The target is a BrnT family toxin from Caulobacter, possibly a single domain of the protein. Its sequence is: MQFDVQFDPAKNQANIAKHGVSLERAPEMDIRAVLVDERHDYGEVRYRALGFIDGVAHCLVFTDRQGELRAISLRRAHQKEMKRYVSQANG

The site spans an exposed strand around Val34, neighboring strands bearing Tyr47 and Phe62, a loop containing Arg39, and a helix bearing Arg84 and Tyr85. The starting design is a 64-residue minibinder: SPEFDRLYTRAYLRAGRRAARRPGAKLVTFTVPFRGRIYRGQGLFIKPRRPTREDEEAAADDPQ

Structure prediction before any mutation:
């Protein structure tokens, strides 16, 4: 499942420089798990989505502020992250 | 379609937050009404007990 994503072009350039992946690709993700992190921000909820783009595991960080979904970062997922997902999906 | 994807994600998050009153992982299912049809979705929703090192690094890595 993908989602329509908004992003700051400057954040996208930084993401490409750091991770080699454009935030434009966030809608391509087949999301398999979503982790919520309410502890870090007032006024917005931050989520981490784990899933696949072209069969390659990725991790997308995004926020939801009053219905506005914004992509923050997108990168290939570390193997440890995917192992946690697989373990919890089987539990 | 971008509108459908947004509605799907919203339904996913809503179902997840309702289901995840305690830390842990839950498989959530939900429906998405769209253009006269009802689509079904499912996915894992995780409320971690504490941020992990990787979670903290990802959250702190907020590009400007």
């Amino acid at each position: 499942m993908q989602f329509d994503v908004q992003f700051d072009p400057a954040k996208n350039q930084a993401n490409i420089a750091k991770h080699g992946v454009s935030l434009e690709r966030a809608p391509e993700m087949d999301i398999r798990a979503v982790l919520v992190d309410e502890r870090h921000d007032y006024g917005e909820v931050r989520y981490r989505a784990l899933g696949f783009i072209d069969g390659v595991a990725h991790c997308l960080v995004f926020t939801d502020r009053q219905g506005e979904l914004r992509a923050i970062s997108l990168r290939r997922a570390h193997q440890k992250e995917m192992k946690r997902y697989v373990s919890q999906a089987n539990g | 379609s971008p509108e459908f994807d947004r509605l799907y994600t919203r339904a996913y998050l809503r179902a997840g937050r309702r289901a995840a009153r305690r830390p842990g992982a839950k498989l959530v299912t939900f429906t998405v009404p769209f253009r006269g049809r009802i689509y079904r979705g499912q996915g894992l929703f995780i409320k971690p007990r504490r941020p992990t090192r990787e979670d903290e690094e990802a959250a702190a890595d907020d590009p400007q």

Its first helix lies against the target's sheet, its second strand pairs with the exposed strand, and its second helix meets several basic residues. All structures and binding effects here are computed, not measured. Each candidate carries swaps in the binder and is compared with the reference, the best design so far.

The first candidate is R6L+L44F+K47E. Binder Arg6 grazes target Phe3, Gly67 and Leu69, Leu44 pairs with the exposed strand and lies against Ala33 and Tyr85, and Lys47 rests on Val36. Predicted affinity decreases sharply, and no reliable pose emerges. Disturbing both ends of the pairing strand may be responsible, but the swaps cannot be separated.

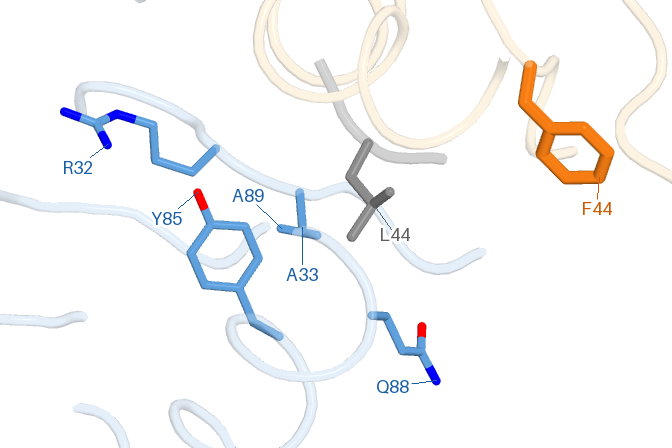
L44F overlaid on the reference pose near target Ala33, Tyr85 and Ala89, with the old side chain gray, the new one orange and target residues blue. In every panel, a dashed line is a polar contact in that particular model; only those that persist from model to model count as bonds in the text.

In L13E+F45N+Q64K, the replaced Leu13 contacts target Tyr47 and Phe62, Phe45 contacts Val34, Val36 and Tyr47, and Gln64 brushes Lys11. The calculation strongly disfavors the set and cannot place it with confidence. Polar side chains are probably poor partners for this hydrophobic patch.

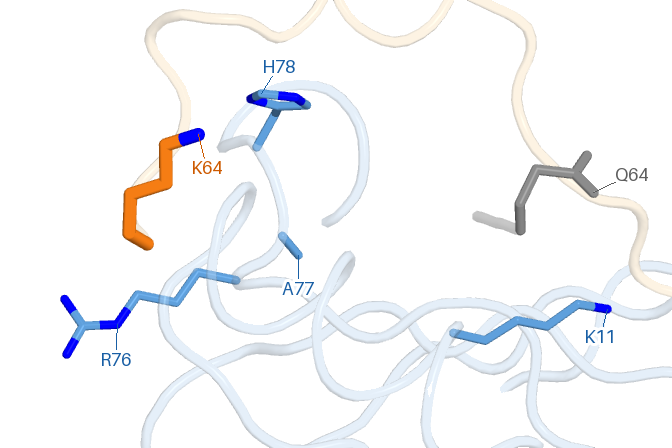
Q64K overlaid on the reference pose, with target Lys11, Arg76 and His78.

K47R+E54H+P63D alters the binder's Lys47 on target Val36, its Glu54, which forms salt bridges with Lys80 and Arg84 but lies near the acidic Glu81, and its Pro63 on Lys11. The combination is predicted to be helpful and becomes the reference. Binder Arg47 forms a salt bridge with target Glu38, His54 rests on Lys80, and Asp63 only skims Lys18. Binder Asp61 also trades its salt bridge with target Lys18 for hydrogen bonds to His19 and His78. The new ion pair at 47 is a plausible contributor.

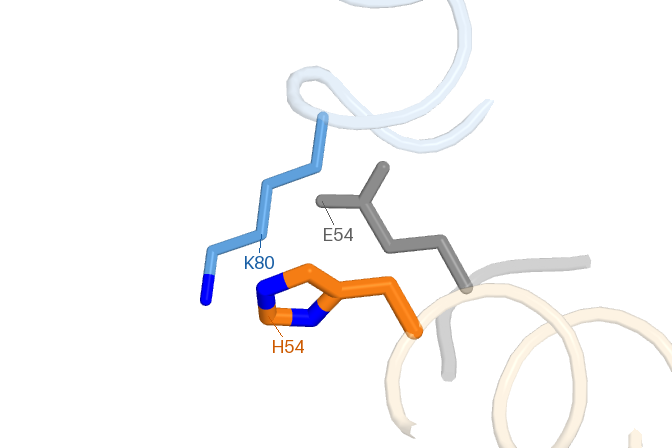
E54H beside target Lys80, with the earlier binder overlaid on the candidate's pose.

Next comes D5G+R6G+D63N. Binder Asp5 and Asp63 make glancing contact with target Pro27 and Lys18, respectively, and Arg6 forms a salt bridge with Asp4. Binding is predicted to weaken greatly, with no dependable pose. Besides removing that bridge, adjacent glycines may destabilize the first helix.

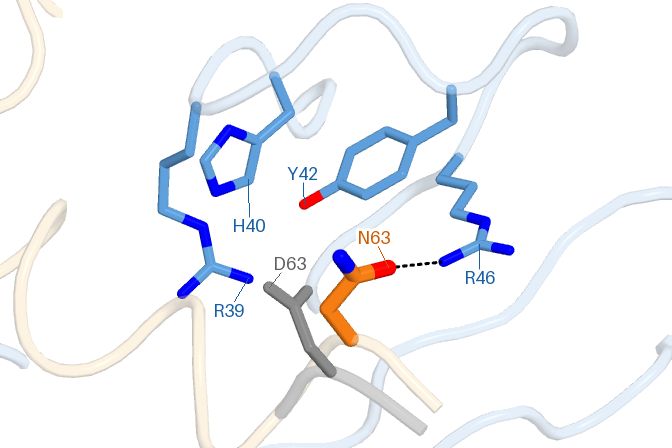
D63N with target Arg39, His40, Tyr42 and Arg46.

The single swap L13M replaces the leucine lying on target Tyr47 and Phe62. Predicted affinity increases, and the swap is carried forward. Binder Met13 touches the same rings, while Thr9 loses contact with target Phe62 and Gln64 its hydrogen bond to Asn15. The contacts do not explain the gain, although flexible, unbranched methionine may fit the aromatic surface more closely.

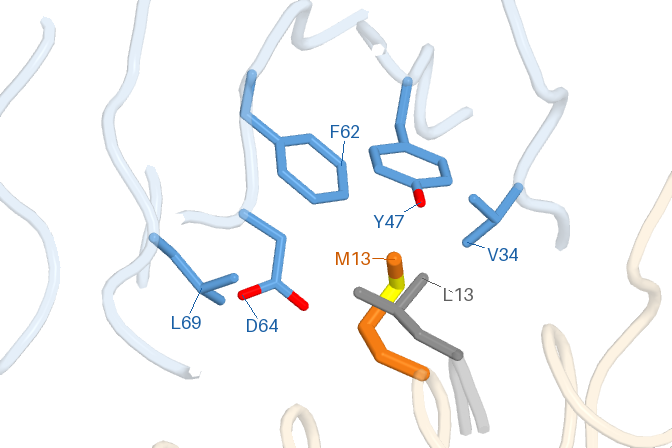
L13M among target Val34, Tyr47, Phe62 and Leu69.

R6N+I46Y+H54W changes binder Arg6, paired with target Asp4; Ile46, which bonds to the backbone of Val34 and Val36 and covers Leu35; and His54, which lies on Lys80, Glu81 and Arg84. The set is predicted to be harmless but no improvement, so the reference stands. Binder Tyr46 keeps the strand pairing and adds a hydrogen bond to the backbone of target Tyr85, whereas Asn6 loses the salt bridge and Trp54 leaves Arg84. Gains and losses may cancel.

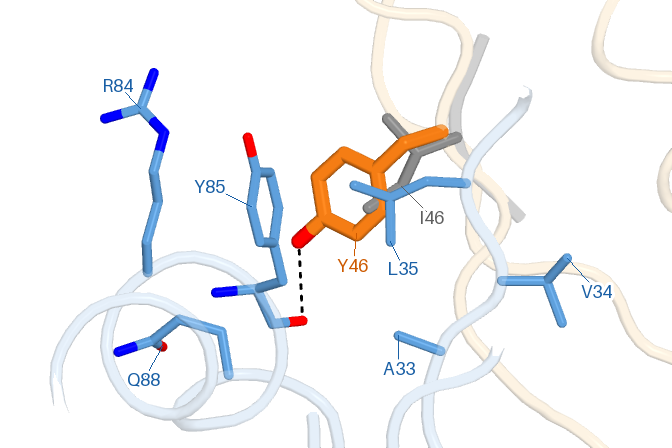
I46Y near target Ala33, Leu35 and Tyr85.

Before R17F+F45L+A59G, binder Arg17 hydrogen-bonds to target Tyr47 and pairs with Asp64, Phe45 covers the hydrophobic patch, and Ala59 just reaches Arg39. These swaps are predicted to be very harmful, leaving the pose uncertain. Phenylalanine cannot reproduce arginine's polar bonds, leucine offers less surface at 45, and glycine may loosen the second helix; any of these could matter.

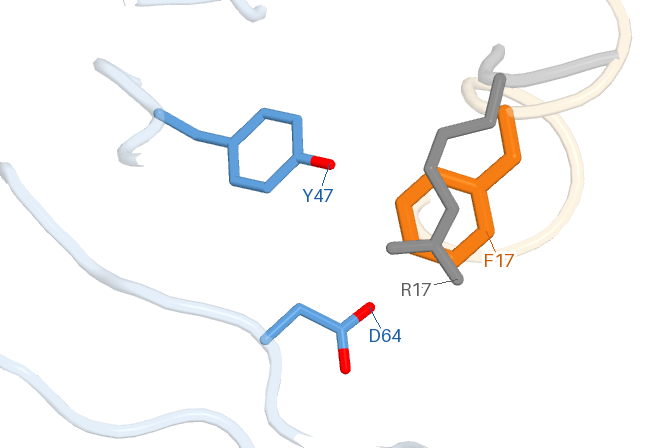
R17F overlaid on the reference pose, with target Tyr47 and Asp64.

H54E restores the original glutamate in place of the histidine on target Lys80, Glu81 and Arg84. Predicted affinity is essentially unchanged, and the swap is not kept. Binder Glu54 regains a salt bridge with target Arg84, but such an exposed pair may add little in water. This also suggests that histidine was not the source of the earlier gain.

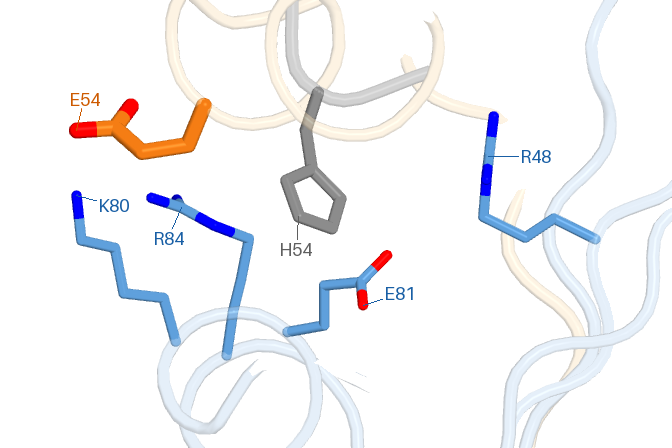
H54E facing target Lys80, Glu81 and Arg84.

F45A removes the ring that lies on target Val34, Val36 and Tyr47. The change is predicted to weaken binding severely, and no convincing complex forms. Because the swap stands alone, it identifies binder Phe45 as a likely anchor, and its loss could account for the earlier results with asparagine and leucine there.

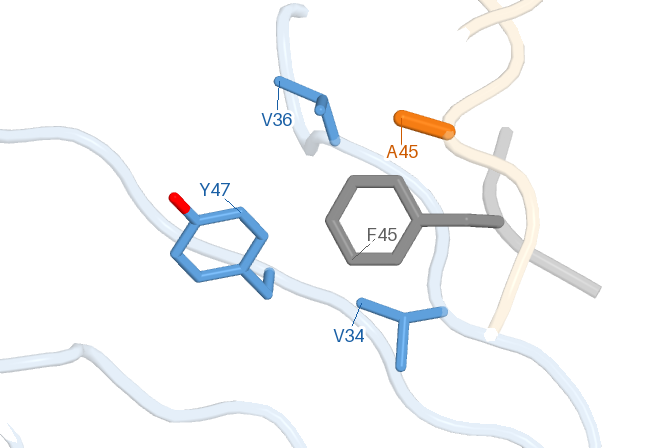
F45A with target Val34, Val36 and Tyr47.

R10M+R47K+P48L involves binder Arg10, hydrogen-bonded to the backbone of target Gly67; Arg47, paired with Glu38; and Pro48, at the edge of Val36. The candidate is heavily disfavored by the calculation. Binder Met10 loses the hydrogen bond, yet Lys47 keeps the salt bridge and Leu48 adds a backbone bond to target Val36. These contacts hardly explain the drop; proline may help shape the loop after the strand.

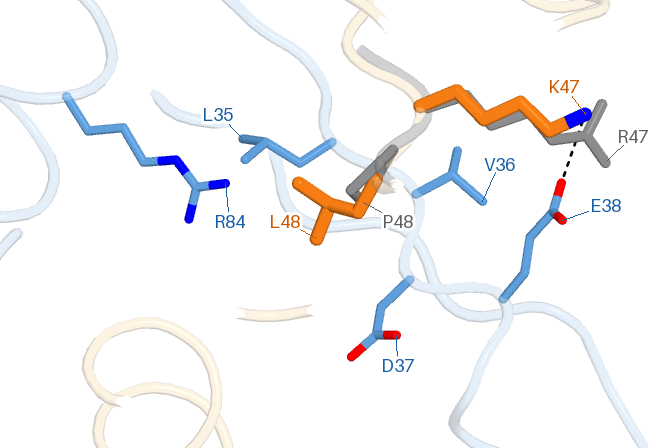
P48L and R47K near target Val36, Asp37 and Glu38.

With Y12M+F45V+H54D, the residues replaced are Tyr12, which covers target Ile31 and Val34 and bonds to the Arg32 backbone, Phe45 on the hydrophobic patch, and His54 on the helix around Lys80. A large decrease in affinity is predicted. Binder Met12 lacks the hydrogen bond, Val45 scarcely reaches target Val34, and Asp54 touches only Lys80. The pose shifts and binder Met13 leaves target Tyr47, consistent with loss of the anchoring ring.

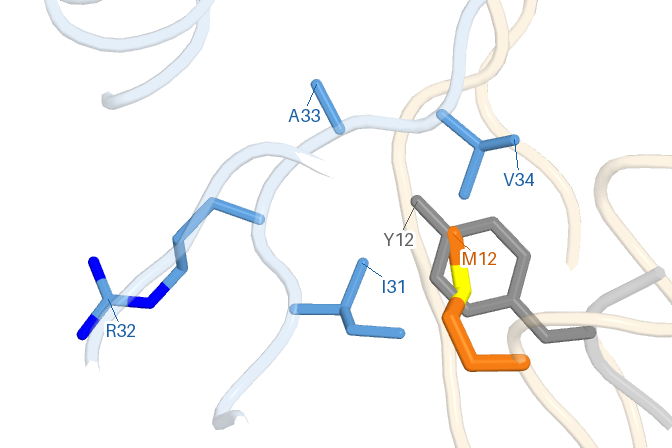
Y12M beside target Ile31, Arg32 and Val34.

I38T+H54E+E56L changes binder Ile38, which has no persistent target contact, His54 again, and Glu56, which only grazes target Arg39. It is predicted to strengthen binding substantially and becomes the reference. Binder Leu56 now lies against target Arg39, Glu54 pairs with Arg84, and Thr38 stays off the interface. Nearby, binder Asp55 gains contact with target Arg39 and a hydrogen bond to Tyr85. Since H54E alone was neutral, leucine against the aliphatic stem of the arginine is an attractive explanation, but an indirect effect of Thr38 or of the combination remains possible.

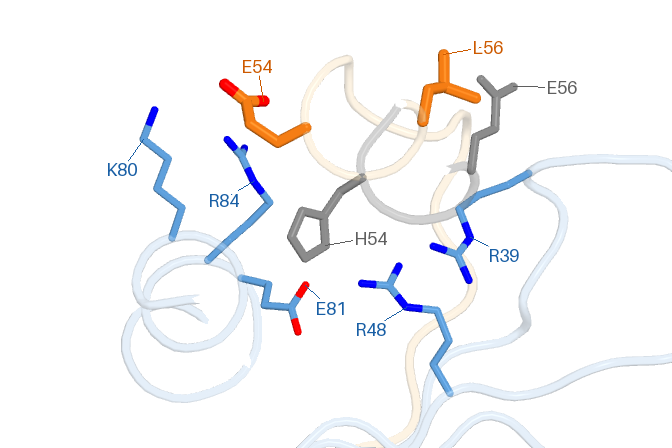
H54E and E56L with target Arg39, Arg48 and Arg84.

In L44F+A59Q+D61T, binder Leu44 starts between target Ala33 and Ala89, Ala59 on Arg39, and Asp61 with a backbone hydrogen bond to His19. The calculation disfavors the result by a wide margin. Binder Phe44 keeps the strand pairing but loses target Ala89, while Gln59 and Thr61 retain the old partners. The ring may fit poorly, or removing an acid near basic residues may be costly; the contacts do not settle this.

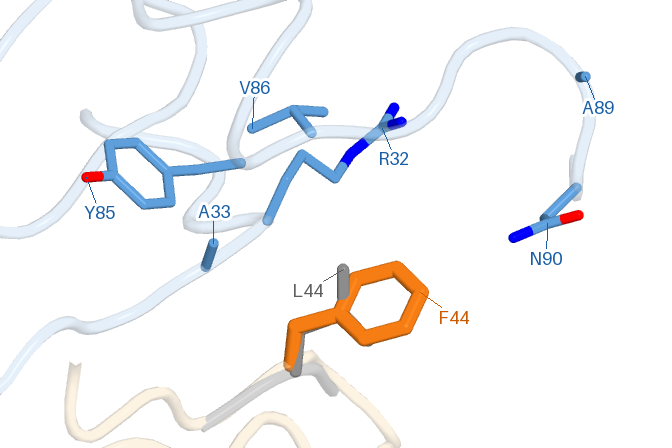
L44F near target Ala33, Tyr85 and Ala89.

Y12L+L44R+D62Q replaces Tyr12 on target Ile31 and Val34, Leu44 on Ala33 and Ala89, and Asp62, which forms salt bridges with Arg39 and Arg75 and a backbone bond to Ser73. Predicted affinity falls steeply. Binder Leu12 no longer reaches target Val34, Arg44 loses Ala89, and Gln62 holds no lasting contact. Both nonpolar coverage and charge pairing shrink, and either could be responsible.

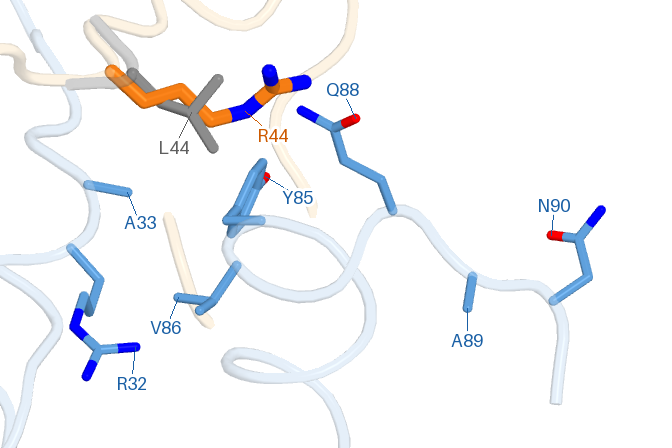
L44R near target Arg32, Ala33 and Ala89.

R47K+D55Y+D63I alters three binder residues in salt bridges: Arg47 with target Glu38, Asp55 with Arg48, and Asp63, now with Arg46. Asp55 also hydrogen-bonds to target Tyr85. The set is predicted to be harmful. Binder Lys47 keeps only target Val36, Tyr55 bonds to Asp37, and Ile63 nestles among Lys11, Ala14, Lys18 and His19. The added packing apparently does not repay the lost ion pairs.

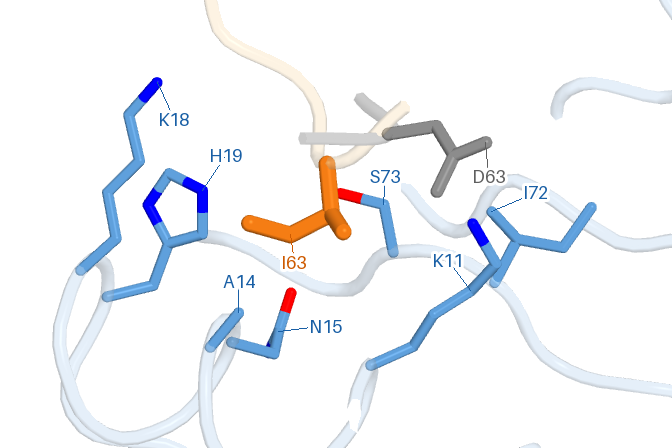
D63I among target Lys11, Ala14, Lys18 and His19.

R17Y+D62S+D63Q affects binder Arg17, paired with target Asp64; Asp62, paired with Arg39 and Arg75; and Asp63, paired with Arg46. The calculation strongly disfavors it. Binder Tyr17 hydrogen-bonds to target Tyr47 and Asp64, Ser62 bonds to Arg46, and Gln63 rests on Tyr42. Neutral contacts seem to be inadequate substitutes for these salt bridges, though no single swap is isolated.

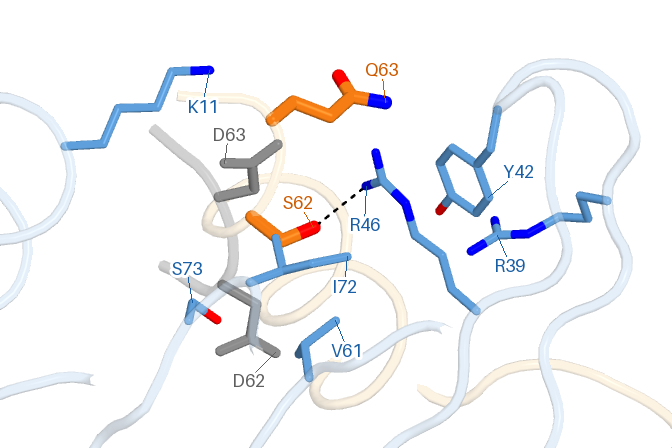
D62S and D63Q near target Arg39, Tyr42 and Arg46.

The best design overall is the I38T+H54E+E56L candidate, which differs from the start by L13M+I38T+K47R+E56L+P63D. Its interface is modelled with confidence, and its predicted binding is much stronger than at the start: SPEFDRLYTRAYMRAGRRAARRPGAKLVTFTVPFRGRTYRGQGLFIRPRRPTREDLEAAADDDQ

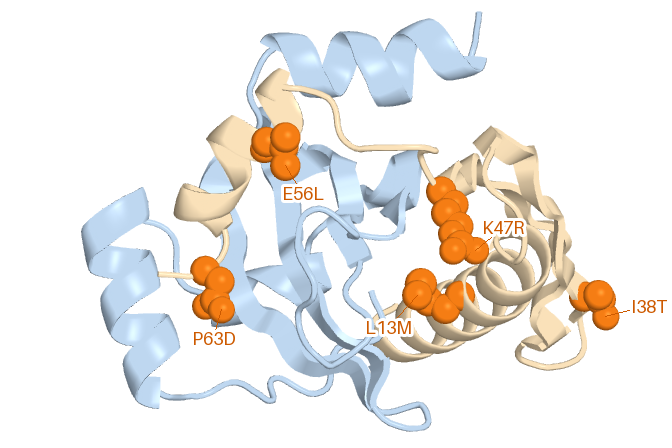
The final complex, with the target pale blue, the binder pale orange and side chains that differ from the start as orange spheres.

For this target, the predictions favor a binder strand that pairs with the backbone of Val34 and Val36, flanked by hydrophobic side chains. The clearest preferences are binder Phe45 over target Val34 and Tyr47, and methionine rather than leucine at 13 against Tyr47 and Phe62. Evidence from combined swaps also supports binder Tyr12 on target Ile31 and Val34, Leu44 between Ala33 and Ala89, and Leu56 against Arg39.

Around this core, the predictions favor complementary charge: binder aspartates at 55, 62 and 63 facing target Arg48, Arg39, Arg75 and Arg46, and binder arginines at 17 and 47 facing target Asp64 and Glu38. Binder position 54 appears tolerant, and 46 may accept tyrosine. Smaller or polar residues at 45 are best avoided, as are, less certainly, glycines in the helices and neutral replacements for the paired charges, even when these add contacts.